User: The target is a metal-sensitive transcriptional regulator: MPTHQHHDVKKLCQRINRIEGQLGGIRKMLENDEPCDEIIVQLNSARAALQKISQIVLEDHLDYCVIEALRDREREPQVDSMKRALSQYTKMV
The starting nanobody is: DVQLVESGGGLVQPGGSLRLSCAYSGSFDILEGVDWYRQAPGKERELVAGIDFGPYPGADSTNYADSVKGRFTISRDSAKNTVYLQMNSLKPEDTAVYYCNAEAFVGGKVSEYWGQGTQVTVSS

Predicted starting complex, target first:
């Protein structure tokens, strides 16, 4: 398989659309002088949603690399170790 | 966290209508939105419709797969903690298990949750 078109593009775009709408809502909250704590929780949520997308994209890429490595009989256990390390790192954020 | 329960599936004739419900409950800081997926036997799961929750009542936005545009309508009732999928002009091709999927901001992260699914069968 020569492409990265294995992403669930419709779901990823759906996640992007939600973040766009949330940012629009935050803009309106700022314009209406909404409470600071309510705006901050929305900002934190938008940041977390972006990080979720980044994690999915990275994991899909790693899965593609593993599939290609298995076809070429390369080092599957090392790729799994890298994925575990990444997963642990993202839990710290 | 978030729990999702689908209901409203069943057997319906071609051209008929059906309304699916996705009741959500649990604890979350922000419920980001709810999507409906469907999976026919031997097929991959596909996105059917989604609703993105706005920060105010009536600020939600919706989206639809091309195959259901004009026939399906997604909506929510915040007071009942429920998202609906109104399915009109049903076709045999709409036969599938329908799942609701939610994303919620909980404990500093956005997480994905799935219901158990409800069967929709369109047959004469």
């Amino acid at each position: 398989m020569p492409t990265h078109q294995h992403h669930d593009v419709k779901k990823l775009c759906q996640r992007i659309n939600r973040i766009e709408g949330q940012l629009g809502g935050i803009r309106k909250m700022l314009e209406n002088d909404e409470p600071c704590d309510e705006i901050i929780v929305q900002l934190n949520s938008a940041r977390a949603a972006l990080q979720k997308i980044s994690q999915i994209v990275l994991e899909d890429h790693l899965d593609y690399c593993v599939i290609e490595a298995l076809r070429d009989r390369e080092r599957e256990p090392q790729v799994d170790s890298m994925k575990r390390a990444l997963s642990q790192y993202t839990k710290m954020v | 966290d978030v729990q999702l329960v689908e209901s409203g599936g069943g057997l319906v004739q071609p051209g008929g209508s059906l309304r699916l419900s996705c009741a959500y409950s649990g604890s979350f800081d922000i419920l980001e939105g709810v999507d409906w997926y469907r999976q026919a036997p031997g097929k991959e799961r596909e996105l059917v419709a989604g609703i993105d929750f706005g920060p105010y009542p009536g600020a939600d936005s919706t989206n639809y797969a091309d195959s259901v545009k004009g026939r399906f309508t997604i909506s929510r009732d915040s007071a009942k903690n429920t998202v609906y999928l109104q399915m009109n002009s049903l076709k045999p091709e709409d036969t599938a298990v329908y799942y609701c999927n939610a994303e919620a901001f909980v404990g500093g992260k956005v997480s994905e949750y799935w219901g158990q699914g409800t069967q929709v069968t369109v047959s004469s």
Where do they meet?

Expert: On a helical surface of the target, with a basic patch at Lys11, Arg15 and Arg18 and a largely uncharged stretch from Val41 to Ala49. Numbering runs sequentially along each chain, without an antibody scheme. Every structure and binding outcome here is computed; nothing is measured.

User: The first trial is Gly50→Phe in the binder's CDR2, where glycine has no steady contact. What happens?

Expert: Predicted binding is about level, so the starting design remains the incumbent, the best so far. The ring rests on target Gln14, but binder Asn101 loses its hydrogen bond to target Lys11 and binder Glu103 its packing on target Arg15. The changes may cancel.

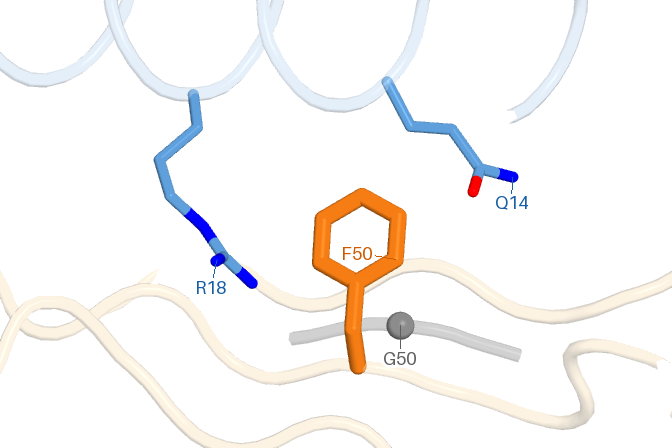
Gly50→Phe near target Gln14 and Arg18, with the old side chain gray, the new one orange and target residues blue. The close-ups each come from a single predicted structure, whose polar contacts are dashed; only those that persist from model to model count as bonds in the text.

User: Binder Val34, in CDR1, grazes target Arg18. What about Val34→Leu?

Expert: It comes out behind in the prediction. No reliable binding pose emerges, so the cause is unclear, though the longer side chain may disturb the loop's support.

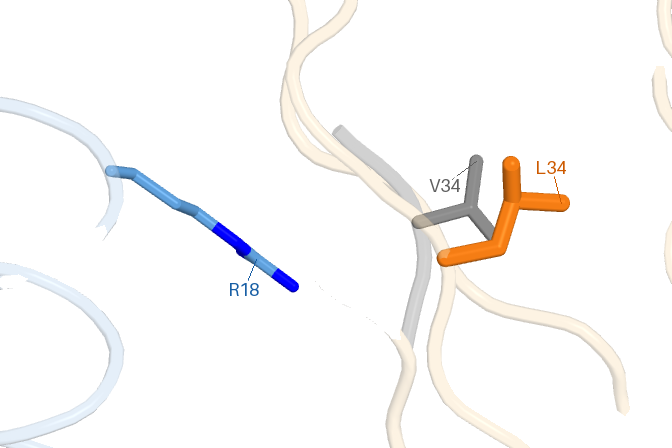
Val34→Leu beside target Arg18.

User: Neighboring Gly33 also just brushes target Arg18. How does Gly33→Lys fare?

Expert: It is predicted to diminish binding. The complex cannot be modelled confidently; lysine may bring unwelcome bulk and positive charge to the basic patch.

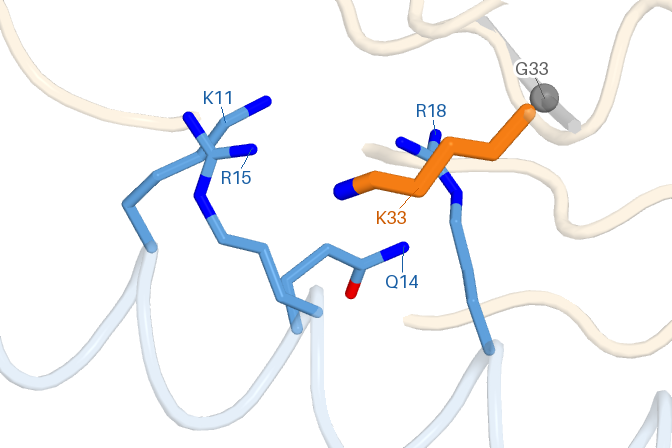
Gly33→Lys, laid onto the earlier pose, with target Lys11, Gln14, Arg15 and Arg18.

User: And Asn101→Phe in CDR3, replacing the hydrogen bond partner of target Lys11?

Expert: That is a predicted loss, with the pose uncertain. The bond disappears harmlessly with Gly50→Phe, so the ring's bulk seems the likelier problem.

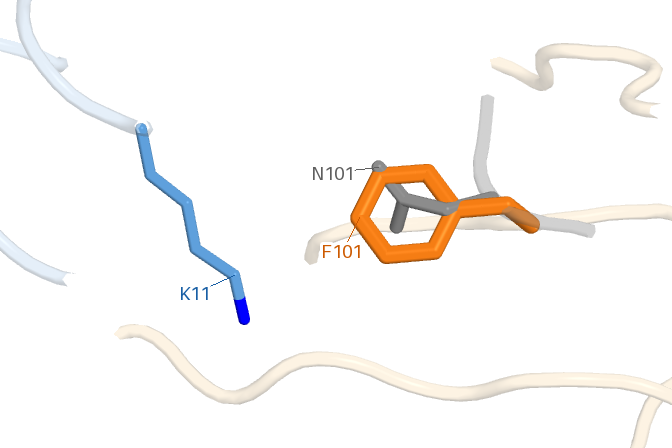
Asn101→Phe beside target Lys11.

User: Back at the glycine skimming target Arg18, what does Gly33→Leu do?

Expert: It also falls behind in the prediction, without a dependable pose. Leucine is uncharged, which suggests that this position lacks room or needs glycine's backbone flexibility.

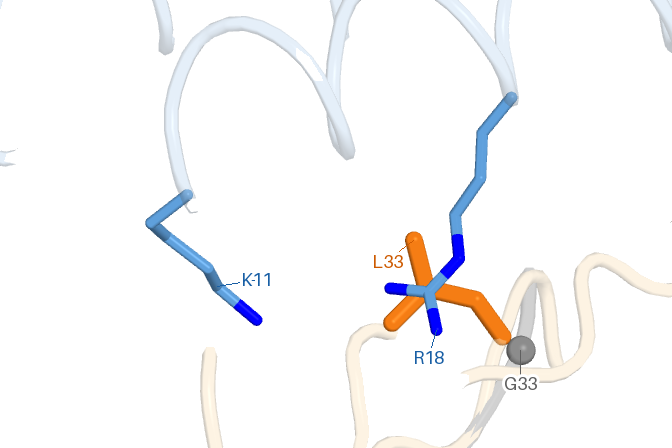
Gly33→Leu, laid onto the earlier pose, with target Lys11 and Arg18.

User: Binder Val110, in CDR3, lies against target Ala48 and Ala49. What of Val110→Thr?

Expert: The prediction barely moves, and the incumbent stays. Threonine, similar in shape, keeps the packing and hydrogen bonds to the Ala49 backbone. That bond may only repay the cost of taking a hydroxyl out of water.

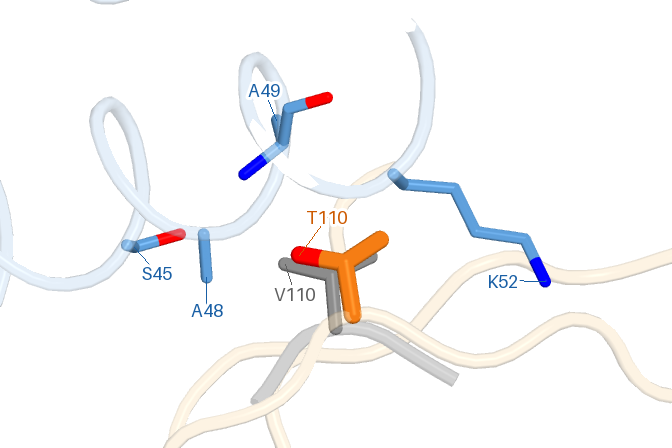
Val110→Thr with target Ser45, Ala48, Ala49 and Lys52.

User: Binder Phe105, in CDR3, covers target Asn44, Ser45 and Ala48. How does Phe105→His compare?

Expert: Histidine is predicted to diminish binding. Its placement is uncertain, but a smaller, more polar ring probably covers these short side chains less well.

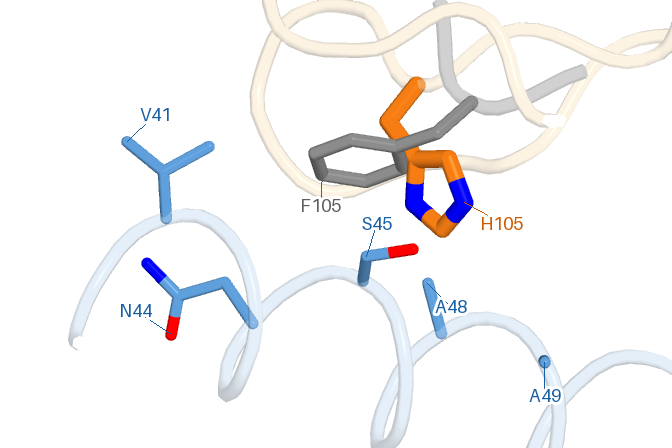
Phe105→His with target Val41, Asn44, Ser45, Ala48 and Ala49.

User: And Phe105→Gly, taking the ring off that same surface?

Expert: This too is a predicted loss, and no convincing complex forms. Both results suggest that a broad hydrophobic face matters here.

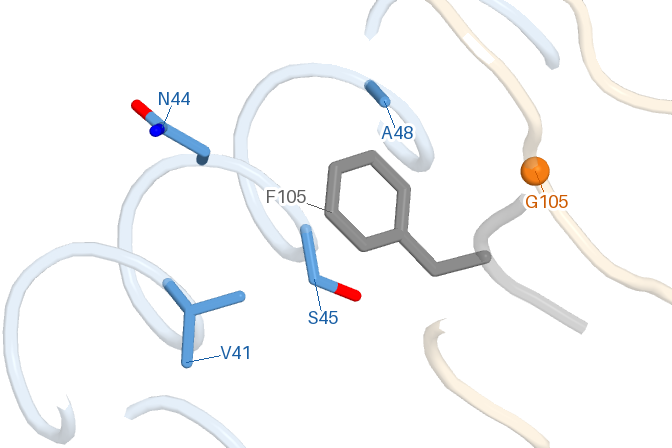
Phe105→Gly, laid onto the earlier pose, with target Val41, Asn44, Ser45 and Ala48.

User: Binder Ile51, in CDR2, hardly reaches target Arg18. What does Ile51→Phe bring?

Expert: It is predicted to boost binding and becomes the incumbent. Phenylalanine has just as little target contact, but binder Pro55 now also packs against target Gln22. Direct contacts don't explain the gain; the ring may reposition the loop.

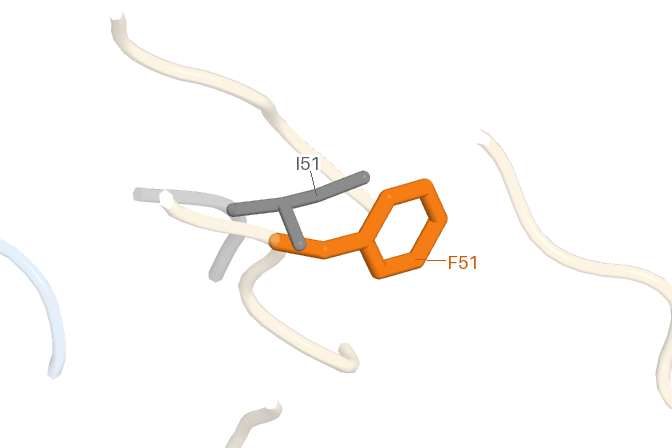
Ile51→Phe, with no target residue close enough to be drawn.

User: Binder Tyr56, also in CDR2, now rests on target Gly25, Lys28 and Met29. What about Tyr56→Arg?

Expert: It ties in the prediction and is not kept. Arginine retains Met29 and forms a salt bridge with target Glu34, while the Gly25 and Lys28 packing and binder Asn101's hydrogen bond go. Charge pairing seems to offset those losses.

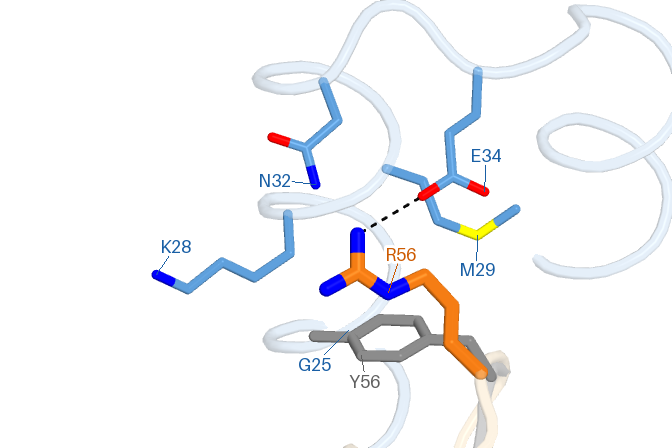
Tyr56→Arg with target Gly25, Lys28, Met29 and Glu34.

User: How about Asn101→Lys, at the binder residue that hydrogen bonds to target Lys11?

Expert: The predicted loss is large, and there is no trustworthy pose. Like phenylalanine, lysine may be too big, and repulsion from Lys11 could add to the damage.

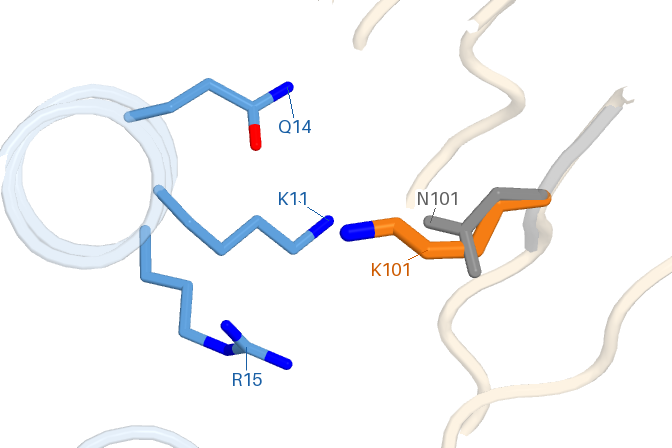
Asn101→Lys, laid onto the earlier pose, with target Lys11, Gln14 and Arg15.

User: Binder Glu112, in CDR3, forms salt bridges with target Lys11 and Arg15. What happens with Glu112→Gln?

Expert: It comes out far behind in the prediction, with the binding mode unresolved. Glutamine has nearly the same shape, so the missing negative charge is the likely cause.

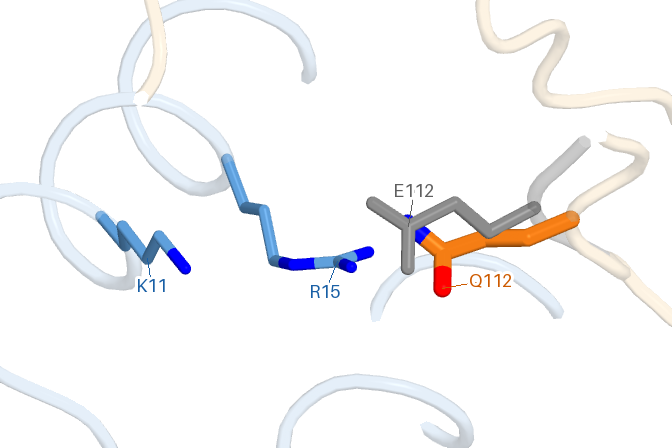
Glu112→Gln with target Lys11 and Arg15.

User: And Glu112→Asp, facing the same basic pair?

Expert: This is a predicted gain, joining Phe51 in the incumbent. Aspartate bridges only to Arg15, and the interface shifts. Binder Ile30 gains packing on target Ser45, binder Val110 reaches target Lys52, and binder Glu32 hydrogen bonds to target Gln22. Meanwhile, binder Pro55 leaves Gln22, and binder Glu103 loses its Lys11 bridge and Arg15 packing. The shorter acid may let the nanobody seat better.

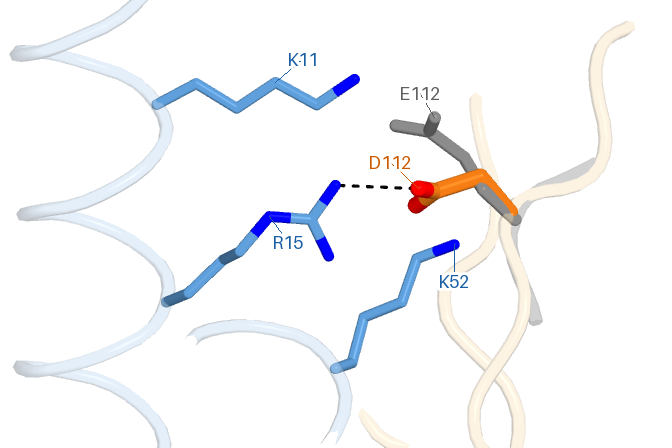
Glu112→Asp with target Lys11, Arg15 and Lys52.

User: With Tyr56 still on target Gly25, Lys28 and Met29, what does Tyr56→Arg do in this background?

Expert: Predicted binding is again essentially unchanged, so tyrosine stays. Arginine touches Met29 and pairs with target Glu34, apparently another even exchange.

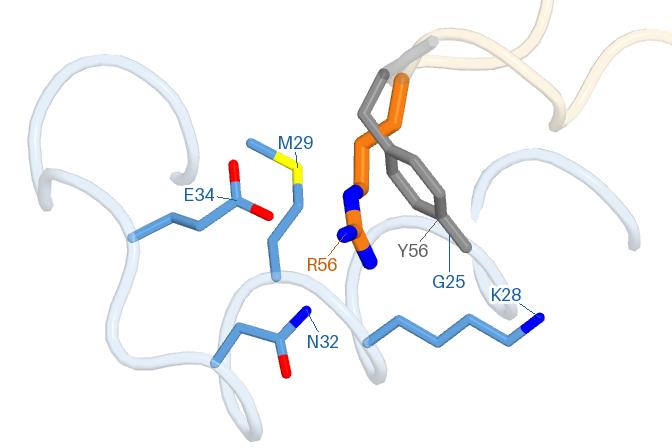
Tyr56→Arg with target Gly25, Lys28, Met29, Asn32 and Glu34.

User: Binder Glu103, in CDR3, bridges to target Arg15 and Arg18. What about Glu103→Leu?

Expert: It is predicted to diminish binding sharply. Leucine scarcely meets either arginine. The binder's Ile30, Glu32 and Tyr56 also lose contact with target Ser45, Gln22 and Met29, respectively, suggesting that this acid steadies the wider interface.

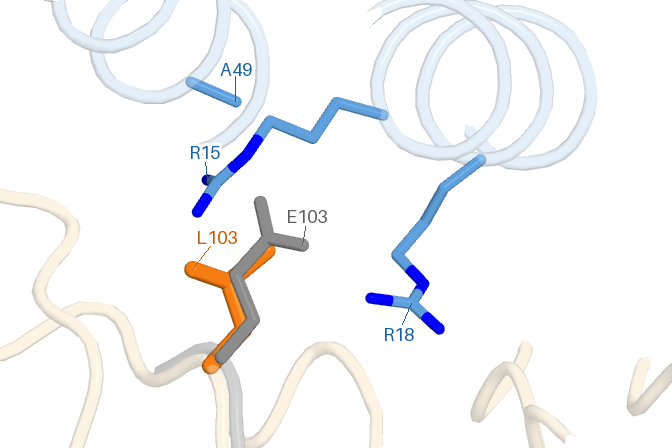
Glu103→Leu with target Arg15, Arg18 and Ala49.

User: Binder Asp35, in CDR1, hydrogen bonds to target Gln14 and pairs with target Arg18. How does Asp35→Ile do?

Expert: The prediction puts it behind. Isoleucine packs against Gln14, and binder Asp52 picks up a hydrogen bond there, but binder Ile30 and Glu32 lose their respective links to target Ser45 and Gln22. Packing seems a poor substitute for the salt bridge.

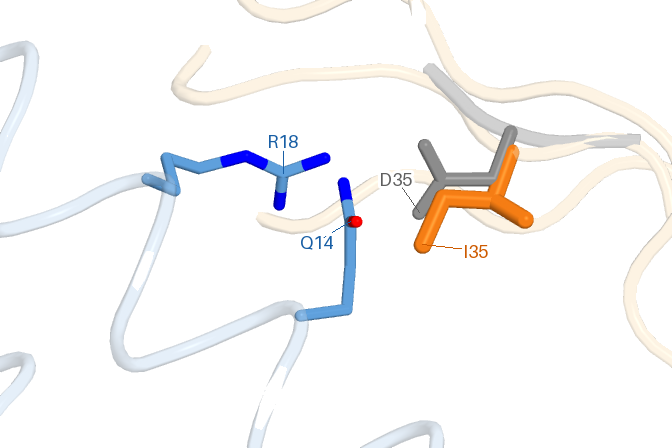
Asp35→Ile with target Gln14 and Arg18.

User: What of Asp112→Phe, where the binder's aspartate pairs with target Arg15?

Expert: A large predicted loss follows, with no clear pose. As with glutamine, the charge is gone, which supports the need for an acid here.

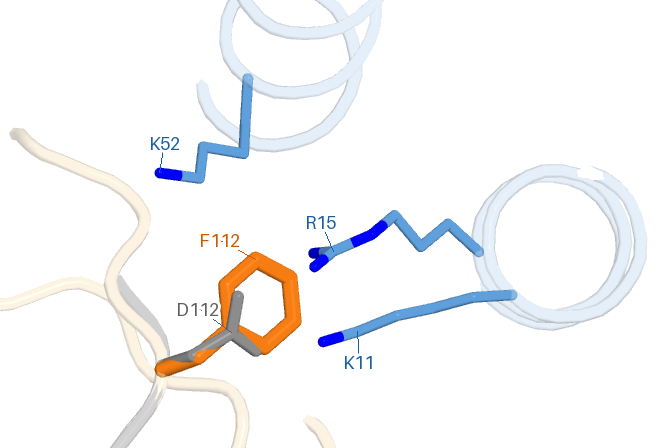
Asp112→Phe, laid onto the earlier pose, with target Lys11, Arg15 and Lys52.

User: Binder Glu32, in CDR1, hydrogen bonds to target Gln22 and Ser45. What does Glu32→Arg do?

Expert: It comes out ahead in the prediction and enters the incumbent. Arginine keeps both partners, though binder Ile30 loses its packing on Ser45 and binder Glu103 its bridge to target Arg15. Neutral partners can bond with either charge, which may explain why the reversal is tolerated, but the contacts don't explain the gain.

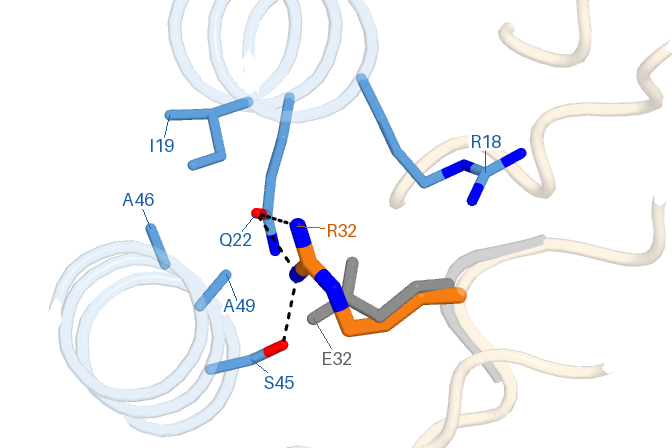
Glu32→Arg with target Arg18, Ile19, Gln22, Ser45, Ala46 and Ala49.

User: Binder Gly50 now lightly touches target Gln14. And Gly50→Val?

Expert: Predicted binding holds steady, leaving the incumbent in place. Valine grazes target Gln14 and Arg18. Binder Glu103 regains its bridge to target Arg15, while binder Asp35 and Asn63 lose hydrogen bonds to Gln14. As with phenylalanine, added bulk seems merely to trade contacts.

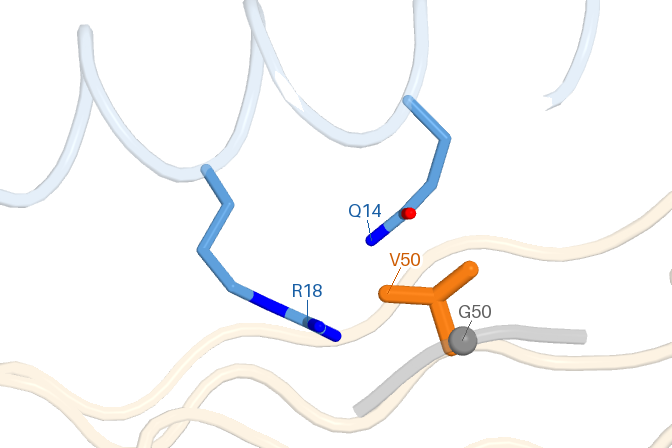
Gly50→Val with target Gln14 and Arg18.

User: Which design is best overall?

Expert: The one carrying the mutations Glu32→Arg, Ile51→Phe and Glu112→Asp. It comes out far ahead of the start in the prediction, although its modelled interface is only moderately confident.

Its sequence is: DVQLVESGGGLVQPGGSLRLSCAYSGSFDILRGVDWYRQAPGKERELVAGFDFGPYPGADSTNYADSVKGRFTISRDSAKNTVYLQMNSLKPEDTAVYYCNAEAFVGGKVSDYWGQGTQVTVSS

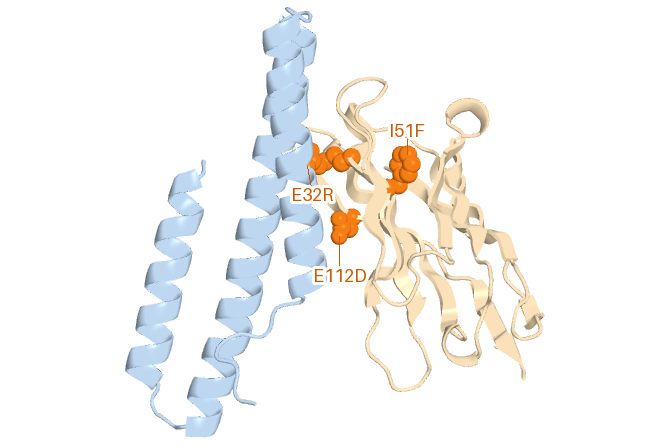
The whole final complex, with the target pale blue, the binder pale orange and side chains that differ from the start as orange spheres.

User: What does this target want from a binder?

Expert: The predictions chiefly favor acids facing its basic patch. In the final model, binder Asp35, Asp52 and Glu103 pair with target Arg18, while Asp112 reaches both Lys11 and Arg15. Aspartate is preferred to glutamate at binder position 112.

On the neighboring surface, they favor hydrophobic Phe105 over target Asn44, Ser45 and Ala48, with a compact valine or threonine at binder position 110. Binder Arg32 suits target Gln22 and Ser45, and Phe51 appears to help indirectly. Binder position 56 accepts tyrosine or arginine, and position 50 tolerates added bulk without benefit.

The predictions argue against removing the charge at binder positions 35, 103 or 112, replacing Phe105 with something smaller or more polar, and enlarging Gly33, Val34 or Asn101, especially with a positive charge next to target Lys11.